User: What is the target?

Reply: It is a tetratricopeptide repeat-containing protein from Actinomycetes, possibly just one domain of it.

User: Here is its sequence: MTETPEGPELRYDPHTLRETTTADAAPHVTRLQGEIRGADDETGELLARGDLVDLLRVTGALDEALDEANAAVDRAEIAGTAAQQHLARLRLARVQQWRGAFVESNPVYTELLAAASQFGPVVDAFTHQHAGENDFDQEHWDDAREHFARALAIRERLELDEAESSRTALRAVERRPREGS
And here is my starting antibody Fv: VH: DVQLQESGPSLVKPSQTLSLTCSVTGDFMQLLKWSWIRKFPGNRLEYMGYVGKLGFASYNPSLKSRISITRDTSKNQYYLDLNSVTTEDTATYYCANPGLAYWGQGTLVTVSA VL: DIVLTQSPATLSVTPGNSVSLSCRASQSVGNKLHWYQQKSHESPRLLIKAATNLISGIPSRFSGSGSGTDFTLSINSVETEDFGMYFCQQSESEPFTFGGGTKLEIK

Predicted complex (target, then binder):
Amino acid sequence: MTETPEGPELRYDPHTLRETTTADAAPHVTRLQGEIRGADDETGELLARGDLVDLLRVTGALDEALDEANAAVDRAEIAGTAAQQHLARLRLARVQQWRGAFVESNPVYTELLAAASQFGPVVDAFTHQHAGENDFDQEHWDDAREHFARALAIRERLELDEAESSRTALRAVERRPREGS
Amino acid sequence: DVQLQESGPSLVKPSQTLSLTCSVTGDFMQLLKWSWIRKFPGNRLEYMGYVGKLGFASYNPSLKSRISITRDTSKNQYYLDLNSVTTEDTATYYCANPGLAYWGQGTLVTVSA
Amino acid sequence: DIVLTQSPATLSVTPGNSVSLSCRASQSVGNKLHWYQQKSHESPRLLIKAATNLISGIPSRFSGSGSGTDFTLSINSVETEDFGMYFCQQSESEPFTFGGGTKLEIK
């Protein structure tokens, strides 16, 4: 193949703390829709739905991402475990965050943070990382810092690749002044 | 915990496609990047590439267009396809996370007529 | 591609003695240099990440040092379980690359 690497990597922008990609999304949307239809069980279906939401969000199709996120939440409520419901709601809150809809995202993140440790350290770290990004978008620097530090501590202990995103996020917020009372 | 299991044929003929599967288990819905590494006879290791979130892949240029690393999210499985193999592709193949903290047990693939 | 050169290729040591293994990069990798151990019939095991950070569960007799292009893995008071292959790996620039390995064997 003479084109750019097959499926360029998602990149985490160190200034906006948002994922970016140069990939053409259309073949991946089609593939994920097929995986949703062909899933053998509810777990596979919900994983593929989550990936579809994330793909649409990352490529900027935020109205479509919102529609798919709501559908995934509805499906998880019908057929998902508590952990699957948590993750579907987390993706929905993240779409609302990217839309700047903080009236919608903030109360969801509050509920998700209260429950995050119930589903193991990987989900706990994921929940705190994205809650931190939600706070970062609102210039709530101290809250963001606390969430990123918690996500980083978990991810480093488990040697997860995602620790680098948490380091990047923590460095971004550390370039900001501490909030006064 | 993360558990990784490689599966596929142990013998492949020259000019054919080597196809392997990595099955990932455990509580890892958020661990969406996985890589393939191979170890040649003589202990040389090569990082072949990885596939990550949403199916995007990055490959070692030495493998050019011969390599494809893909995923099926609904099955939490990751695939290696290496086209047009020669005896020089005989190696033990491992799946691992990109940061190489978690490794499968490896599967020996022999390319022979 | 960044070439990692490990020396020596083979290191014979009597248990109880200390050793140092060298990894030299063809260009700077900052601190993005990692060390692995592989014993016969096992998968590689990460020992040290980012040049100096000992992985949880790895004995404290292992340590790493260096930055840029010159890196060292040190083992204080080698034990019989330490014999095997040791590899360095860089993650500064794609494609990620490994050194050719150092075999640590009983003298």
Where does it sit?

Reply: The structures and binding effects discussed here are all computed, not measured. Numbering runs sequentially along each chain. Heavy CDR-H1 meets nonpolar target residues such as L87, V122 and F126. Heavy CDR-H2 lies between the target's N-terminal loop and the helix bearing D51, D54 and L55. Heavy CDR-H3 and light K49 face the acidic loop from L158 to D161.

User: In CDR-H3, heavy N97 hydrogen-bonds to target D161, and heavy Y102 to the backbone of L158. Judge heavy N97→Q + Y102→F: does predicted binding drop?

Reply: Yes, it is predicted to drop sharply. Both new residues only graze the loop, the antibody shifts, and heavy G99 loses its bond to D161. Glutamine may be too long, and phenylalanine lacks the hydroxyl, but their effects can't be separated.

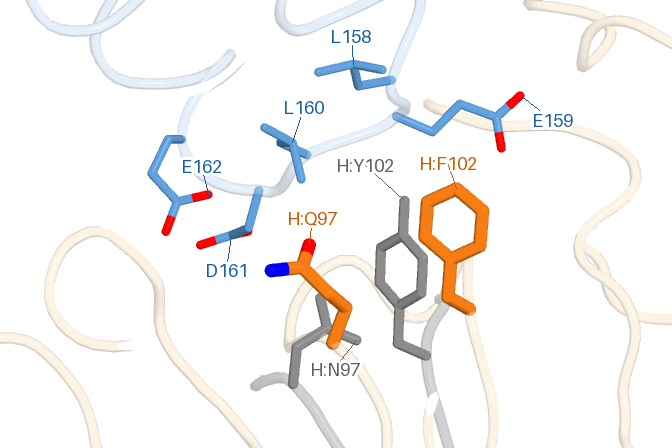
Heavy N97→Q + Y102→F beside target L158 to E162, with old side chains gray, new ones orange and target residues blue. These views use one predicted model apiece and draw its polar contacts as dashes; only those that persist from model to model count as bonds in the text.

User: Heavy G99 bonds to target D161 through its backbone. Does heavy G99→S make the antibody less effective?

Reply: No, it is predicted to be about equally effective. Serine keeps that bond and adds a side-chain one, perhaps worth little in competition with water. The starting design remains the current lead.

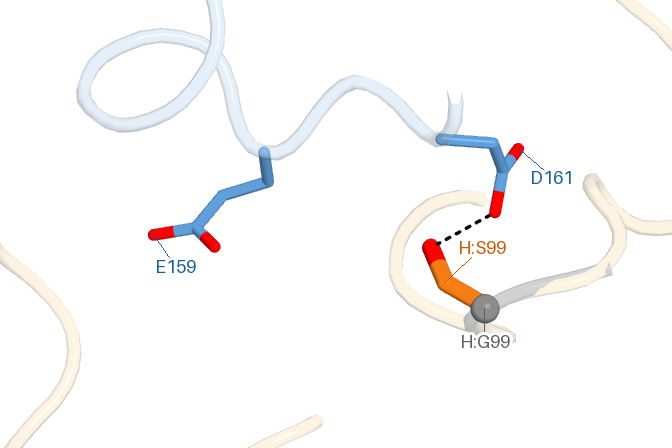
Heavy G99→S with target E159 and D161.

User: Heavy Q30 rests against target V122 and F126, and heavy F56 against E9, L10, A23 and H28. Would ordering heavy Q30→R + F56→K give me a better binder?

Reply: No, a much worse one is predicted. The mutant has no reliable modelled placement, so contacts can't explain the result.

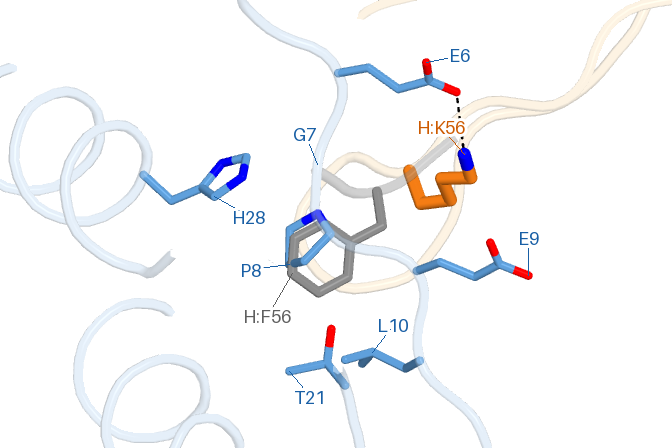
Heavy F56→K near target E6 to L10 and H28.

User: At the same positions, is it correct that heavy Q30→F + F56→K outperforms the current lead?

Reply: Incorrect; it is predicted to underperform badly. Heavy F30 meets target L87 and R91, and heavy K56 forms salt bridges with E6 and E9, but the antibody moves and heavy N97 and P98 lose their hold on D161. Both mutants share K56, suggesting that charge is a poor substitute for the ring, though both also remove Q30.

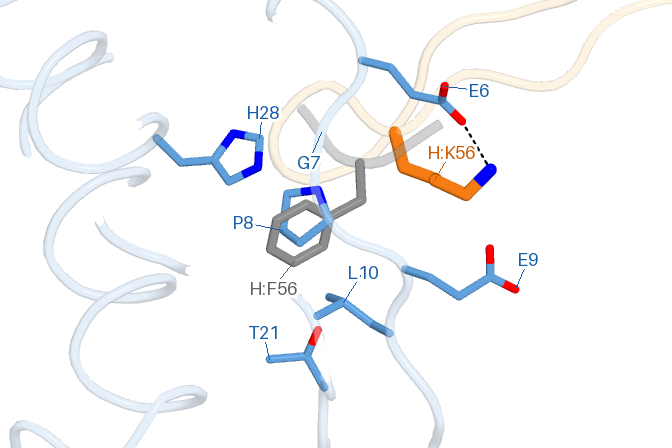
Heavy F56→K, from the mutant with Q30→F, near target E6, E9 and L10.

User: Heavy A57 brushes target P8, heavy Y59 has no lasting contact, and heavy Y102 bonds to L158. Your verdict on heavy A57→R + Y59→R + Y102→N: tighter, looser or the same?

Reply: Far looser, by prediction. Heavy R57 reaches target T4, heavy R59 pairs with E6, and heavy N102 bonds to the backbone of L158 and E159. However, the antibody repositions and heavy K53 loses its salt bridge to D54. The new contacts may come at the expense of the overall fit.

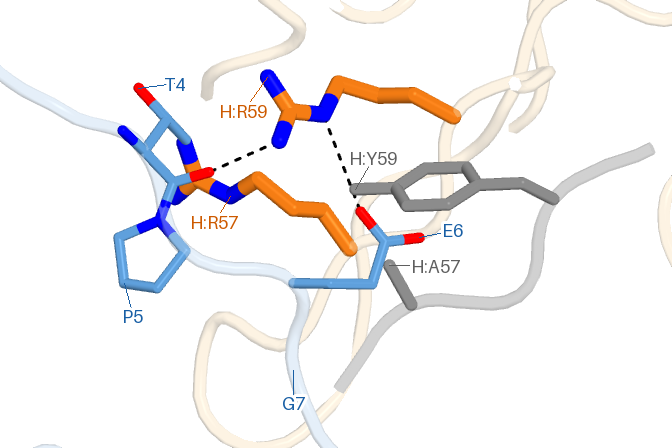
Heavy A57→R + Y59→R beside target T4 to G7.

User: Heavy L54 nestles among target L10, D51, D54 and L55, with a backbone bond to R31. Heavy G55 skims H28 and R31. Does heavy L54→I + G55→N leave affinity intact?

Reply: No, predicted affinity actually increases, making this mutant the current lead. Heavy I54 keeps D51, D54 and L55, while heavy N55 makes a backbone-to-backbone hydrogen bond with target G7. As the antibody settles differently, heavy F28 gains F119. Securing the N-terminal loop may be what helps. The bridge from heavy K53 to D54 disappears here too, so it seems dispensable.

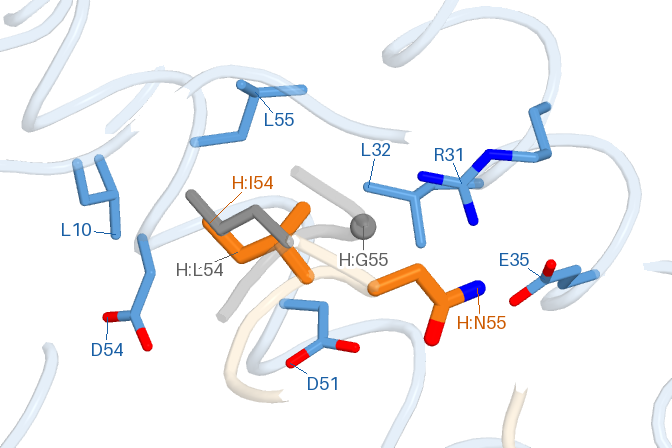
Heavy L54→I + G55→N near target L10, R31, D51, D54 and L55.

User: Heavy D27 lies at the edge of target V122, and heavy Y59 now leans on E6. Judge heavy D27→G + Y59→G: does binding drop?

Reply: Yes, a steep drop is predicted. Neither glycine holds a contact, heavy F28 leaves F119, and heavy N97 and G99 lose their bonds to D161. Glycine may make the binding loops too flexible.

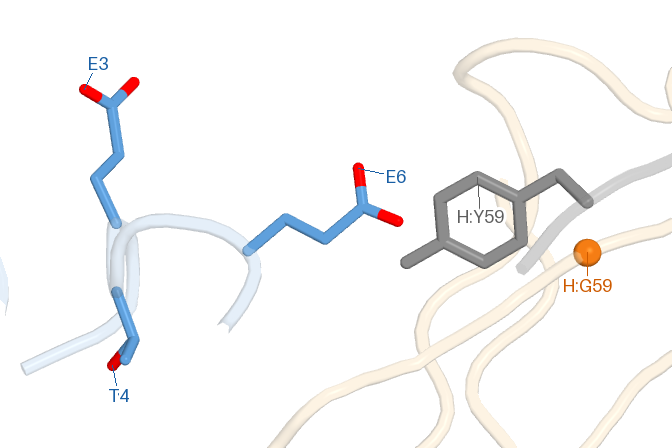
Heavy Y59→G near target E3, T4 and E6.

User: Heavy F56 now covers target G7 to L10, heavy N97 bonds to D161, and light E94 has no stable partner. Does heavy F56→M + N97→R + light E94→D make it less effective?

Reply: Yes, far less effective in the prediction. Heavy M56 leaves the loop for H28, heavy R97 only grazes L160, and light D94 sits near the like-charged E9. Light K49 also loses its salt bridge to E159. Any of these could contribute.

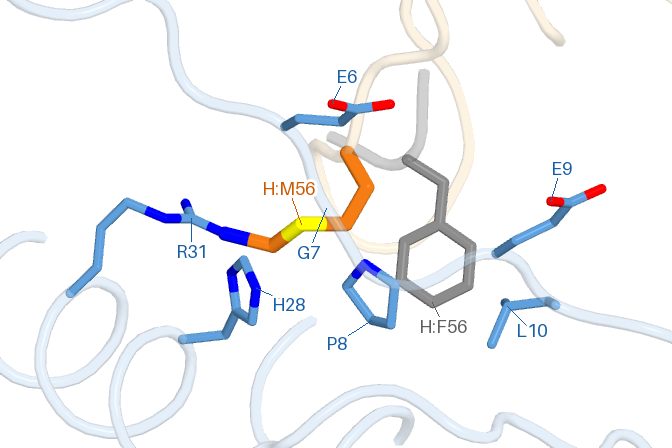
Heavy F56→M near target E6 to L10, H28 and R31.

User: Heavy F28 fits against target A83, L87, F119 and V123. With heavy Y59 on E6 and light E94 free, would ordering heavy F28→H + Y59→F + light E94→D give me a better binder?

Reply: No, a worse one is expected. Heavy H28 bonds to the backbone of F119 and touches V122 and V123, but gives up A83 and L87. Heavy F59 keeps E6, and light D94 stays unengaged. A polar ring on a greasy patch is the likeliest cause, though it isn't isolated.

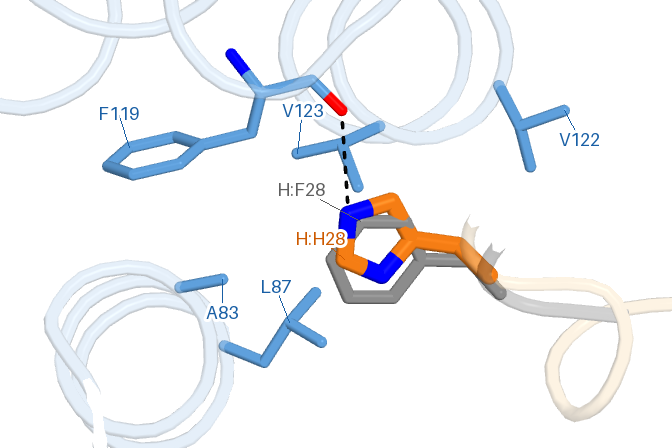
Heavy F28→H among target A83, L87, F119, V122 and V123.

User: Heavy L31 contacts target V122 and F126, and heavy N97 holds D161. Is it correct that heavy L31→I + N97→I outperforms the current lead?

Reply: Incorrect; predicted binding falls far short. Heavy I31 keeps both partners, but heavy I97 finds none, the antibody shifts, and heavy Y102 loses its bond to L158. Suspicion falls on position 97, since isoleucine's side chain cannot hydrogen-bond.

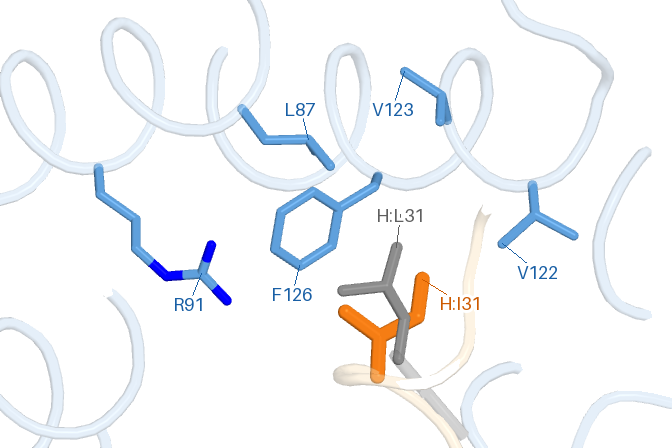
Heavy L31→I near target L87, V122 and F126.

User: Heavy F56 lies along target G7, P8, E9 and L10. Your verdict on heavy F56→Y?

Reply: Tighter, as modelled, and this mutant becomes the current lead. Tyrosine stays on G7, P8 and E9. Heavy I54 gains P8 and heavy Y102 settles against L158, although heavy F28 loses F119. The hydroxyl has no evident bond, so the gain may reflect small adjustments elsewhere.

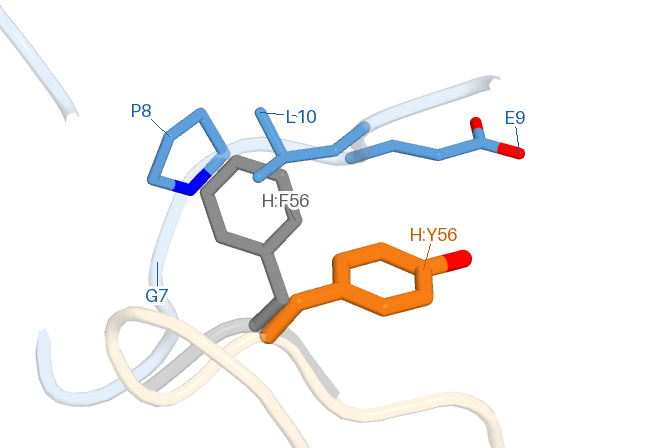
Heavy F56→Y along target G7 to L10.

User: Heavy I54 touches target P8, D51, D54 and L55. Heavy P98 rests on D161, and heavy G99 bonds to it. Does heavy I54→L + P98→R + G99→S leave affinity intact?

Reply: No, predicted affinity rises, and the current lead now carries all three edits. Heavy L54 regains L10 and forms a backbone bond with G7. Heavy R98 makes a salt bridge with D161, as does heavy K33, while heavy S99 bonds to the backbone of E159. Heavy N97 releases D161. Positive charge around that aspartate plausibly helps, particularly as serine alone was neutral earlier, but the restored leucine may share the credit.

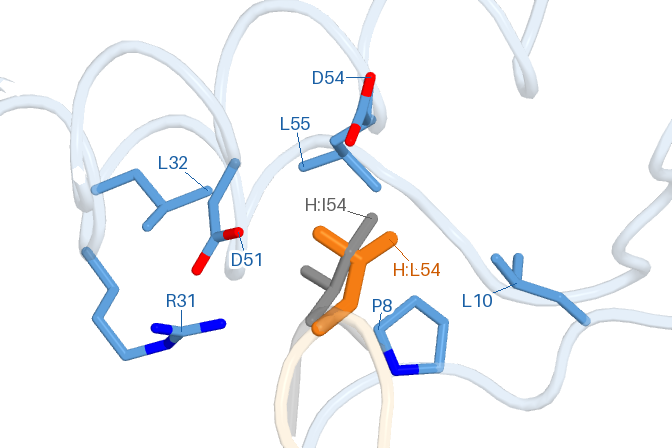
Heavy I54→L near target P8, L10, D51, D54 and L55.

User: Heavy S99 bonds to the backbone of target E159. Judge heavy S99→N: does binding drop?

Reply: No, predicted binding holds steady. Asparagine bonds to the backbone of E159 and L160 and touches D161. Extra contacts again seem to add little here, and the current lead keeps serine.

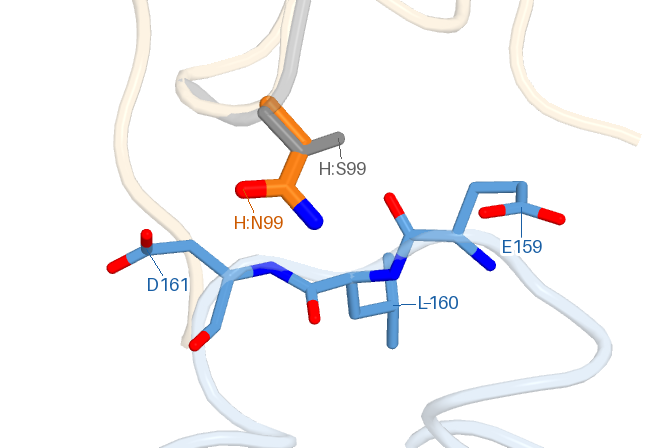
Heavy S99→N with target E159, L160 and D161.

User: Heavy Y56 lies on target G7, P8 and E9. Does heavy Y56→F make it less effective?

Reply: No; about equally effective, the prediction says. Phenylalanine covers the same residues, so in this background the ring appears to matter more than the hydroxyl. Tyrosine stays.

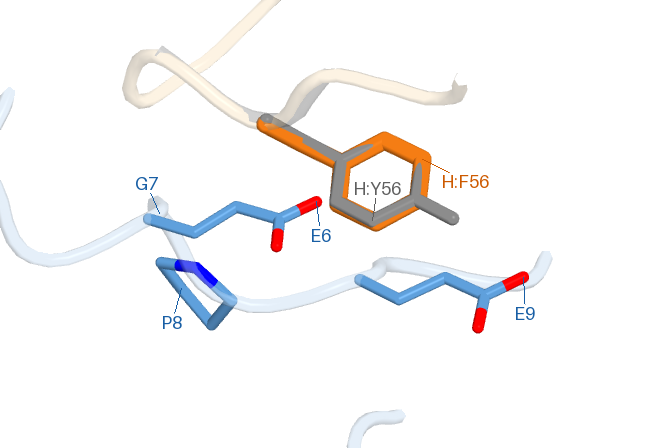
Heavy Y56→F along target E6 to E9.

User: Which design is best overall?

Reply: The one with heavy G55→N + F56→Y + P98→R + G99→S. It has a confidently modelled interface and is predicted to bind far better than the start.

Its sequence is: VH: DVQLQESGPSLVKPSQTLSLTCSVTGDFMQLLKWSWIRKFPGNRLEYMGYVGKLNYASYNPSLKSRISITRDTSKNQYYLDLNSVTTEDTATYYCANRSLAYWGQGTLVTVSA VL: DIVLTQSPATLSVTPGNSVSLSCRASQSVGNKLHWYQQKSHESPRLLIKAATNLISGIPSRFSGSGSGTDFTLSINSVETEDFGMYFCQQSESEPFTFGGGTKLEIK

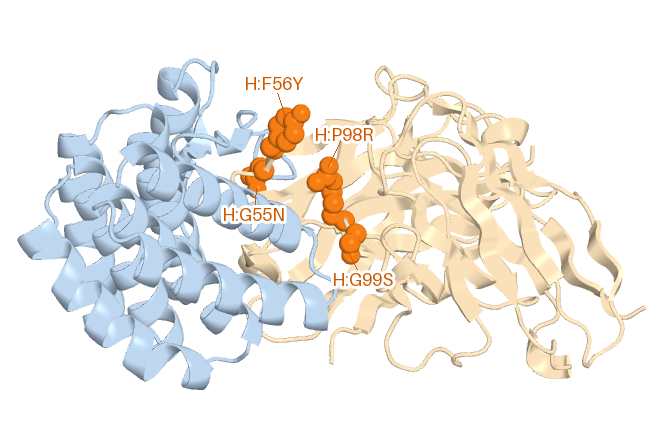
The whole final complex, with the target pale blue, the antibody pale orange and side chains that differ from the start as orange spheres.

User: What does this target want from a binder?

Reply: The predictions favor nonpolar heavy F28 and L31 on the helical patch around target L87, F119, V122 and F126. Along target G7 to L10, they favor an aromatic ring at heavy 56 and backbone bonds from heavy L54 and N55, with heavy R71 pairing with D51 nearby.

At the acidic loop, they favor positive charges: heavy K33 and R98 for D161, and light K49 for E159. Heavy N97 and Y102 supply hydrogen bonds to that loop's backbone, while heavy 99 accepts serine or asparagine.

They disfavor mutants that replace heavy N97 or Y102, remove the ring at heavy 56, make heavy 28 polar, or put glycine at heavy 27 and 59, although each of these edits comes with others. New salt bridges to the target's N-terminal loop appear not to pay when they disturb the rest of the interface.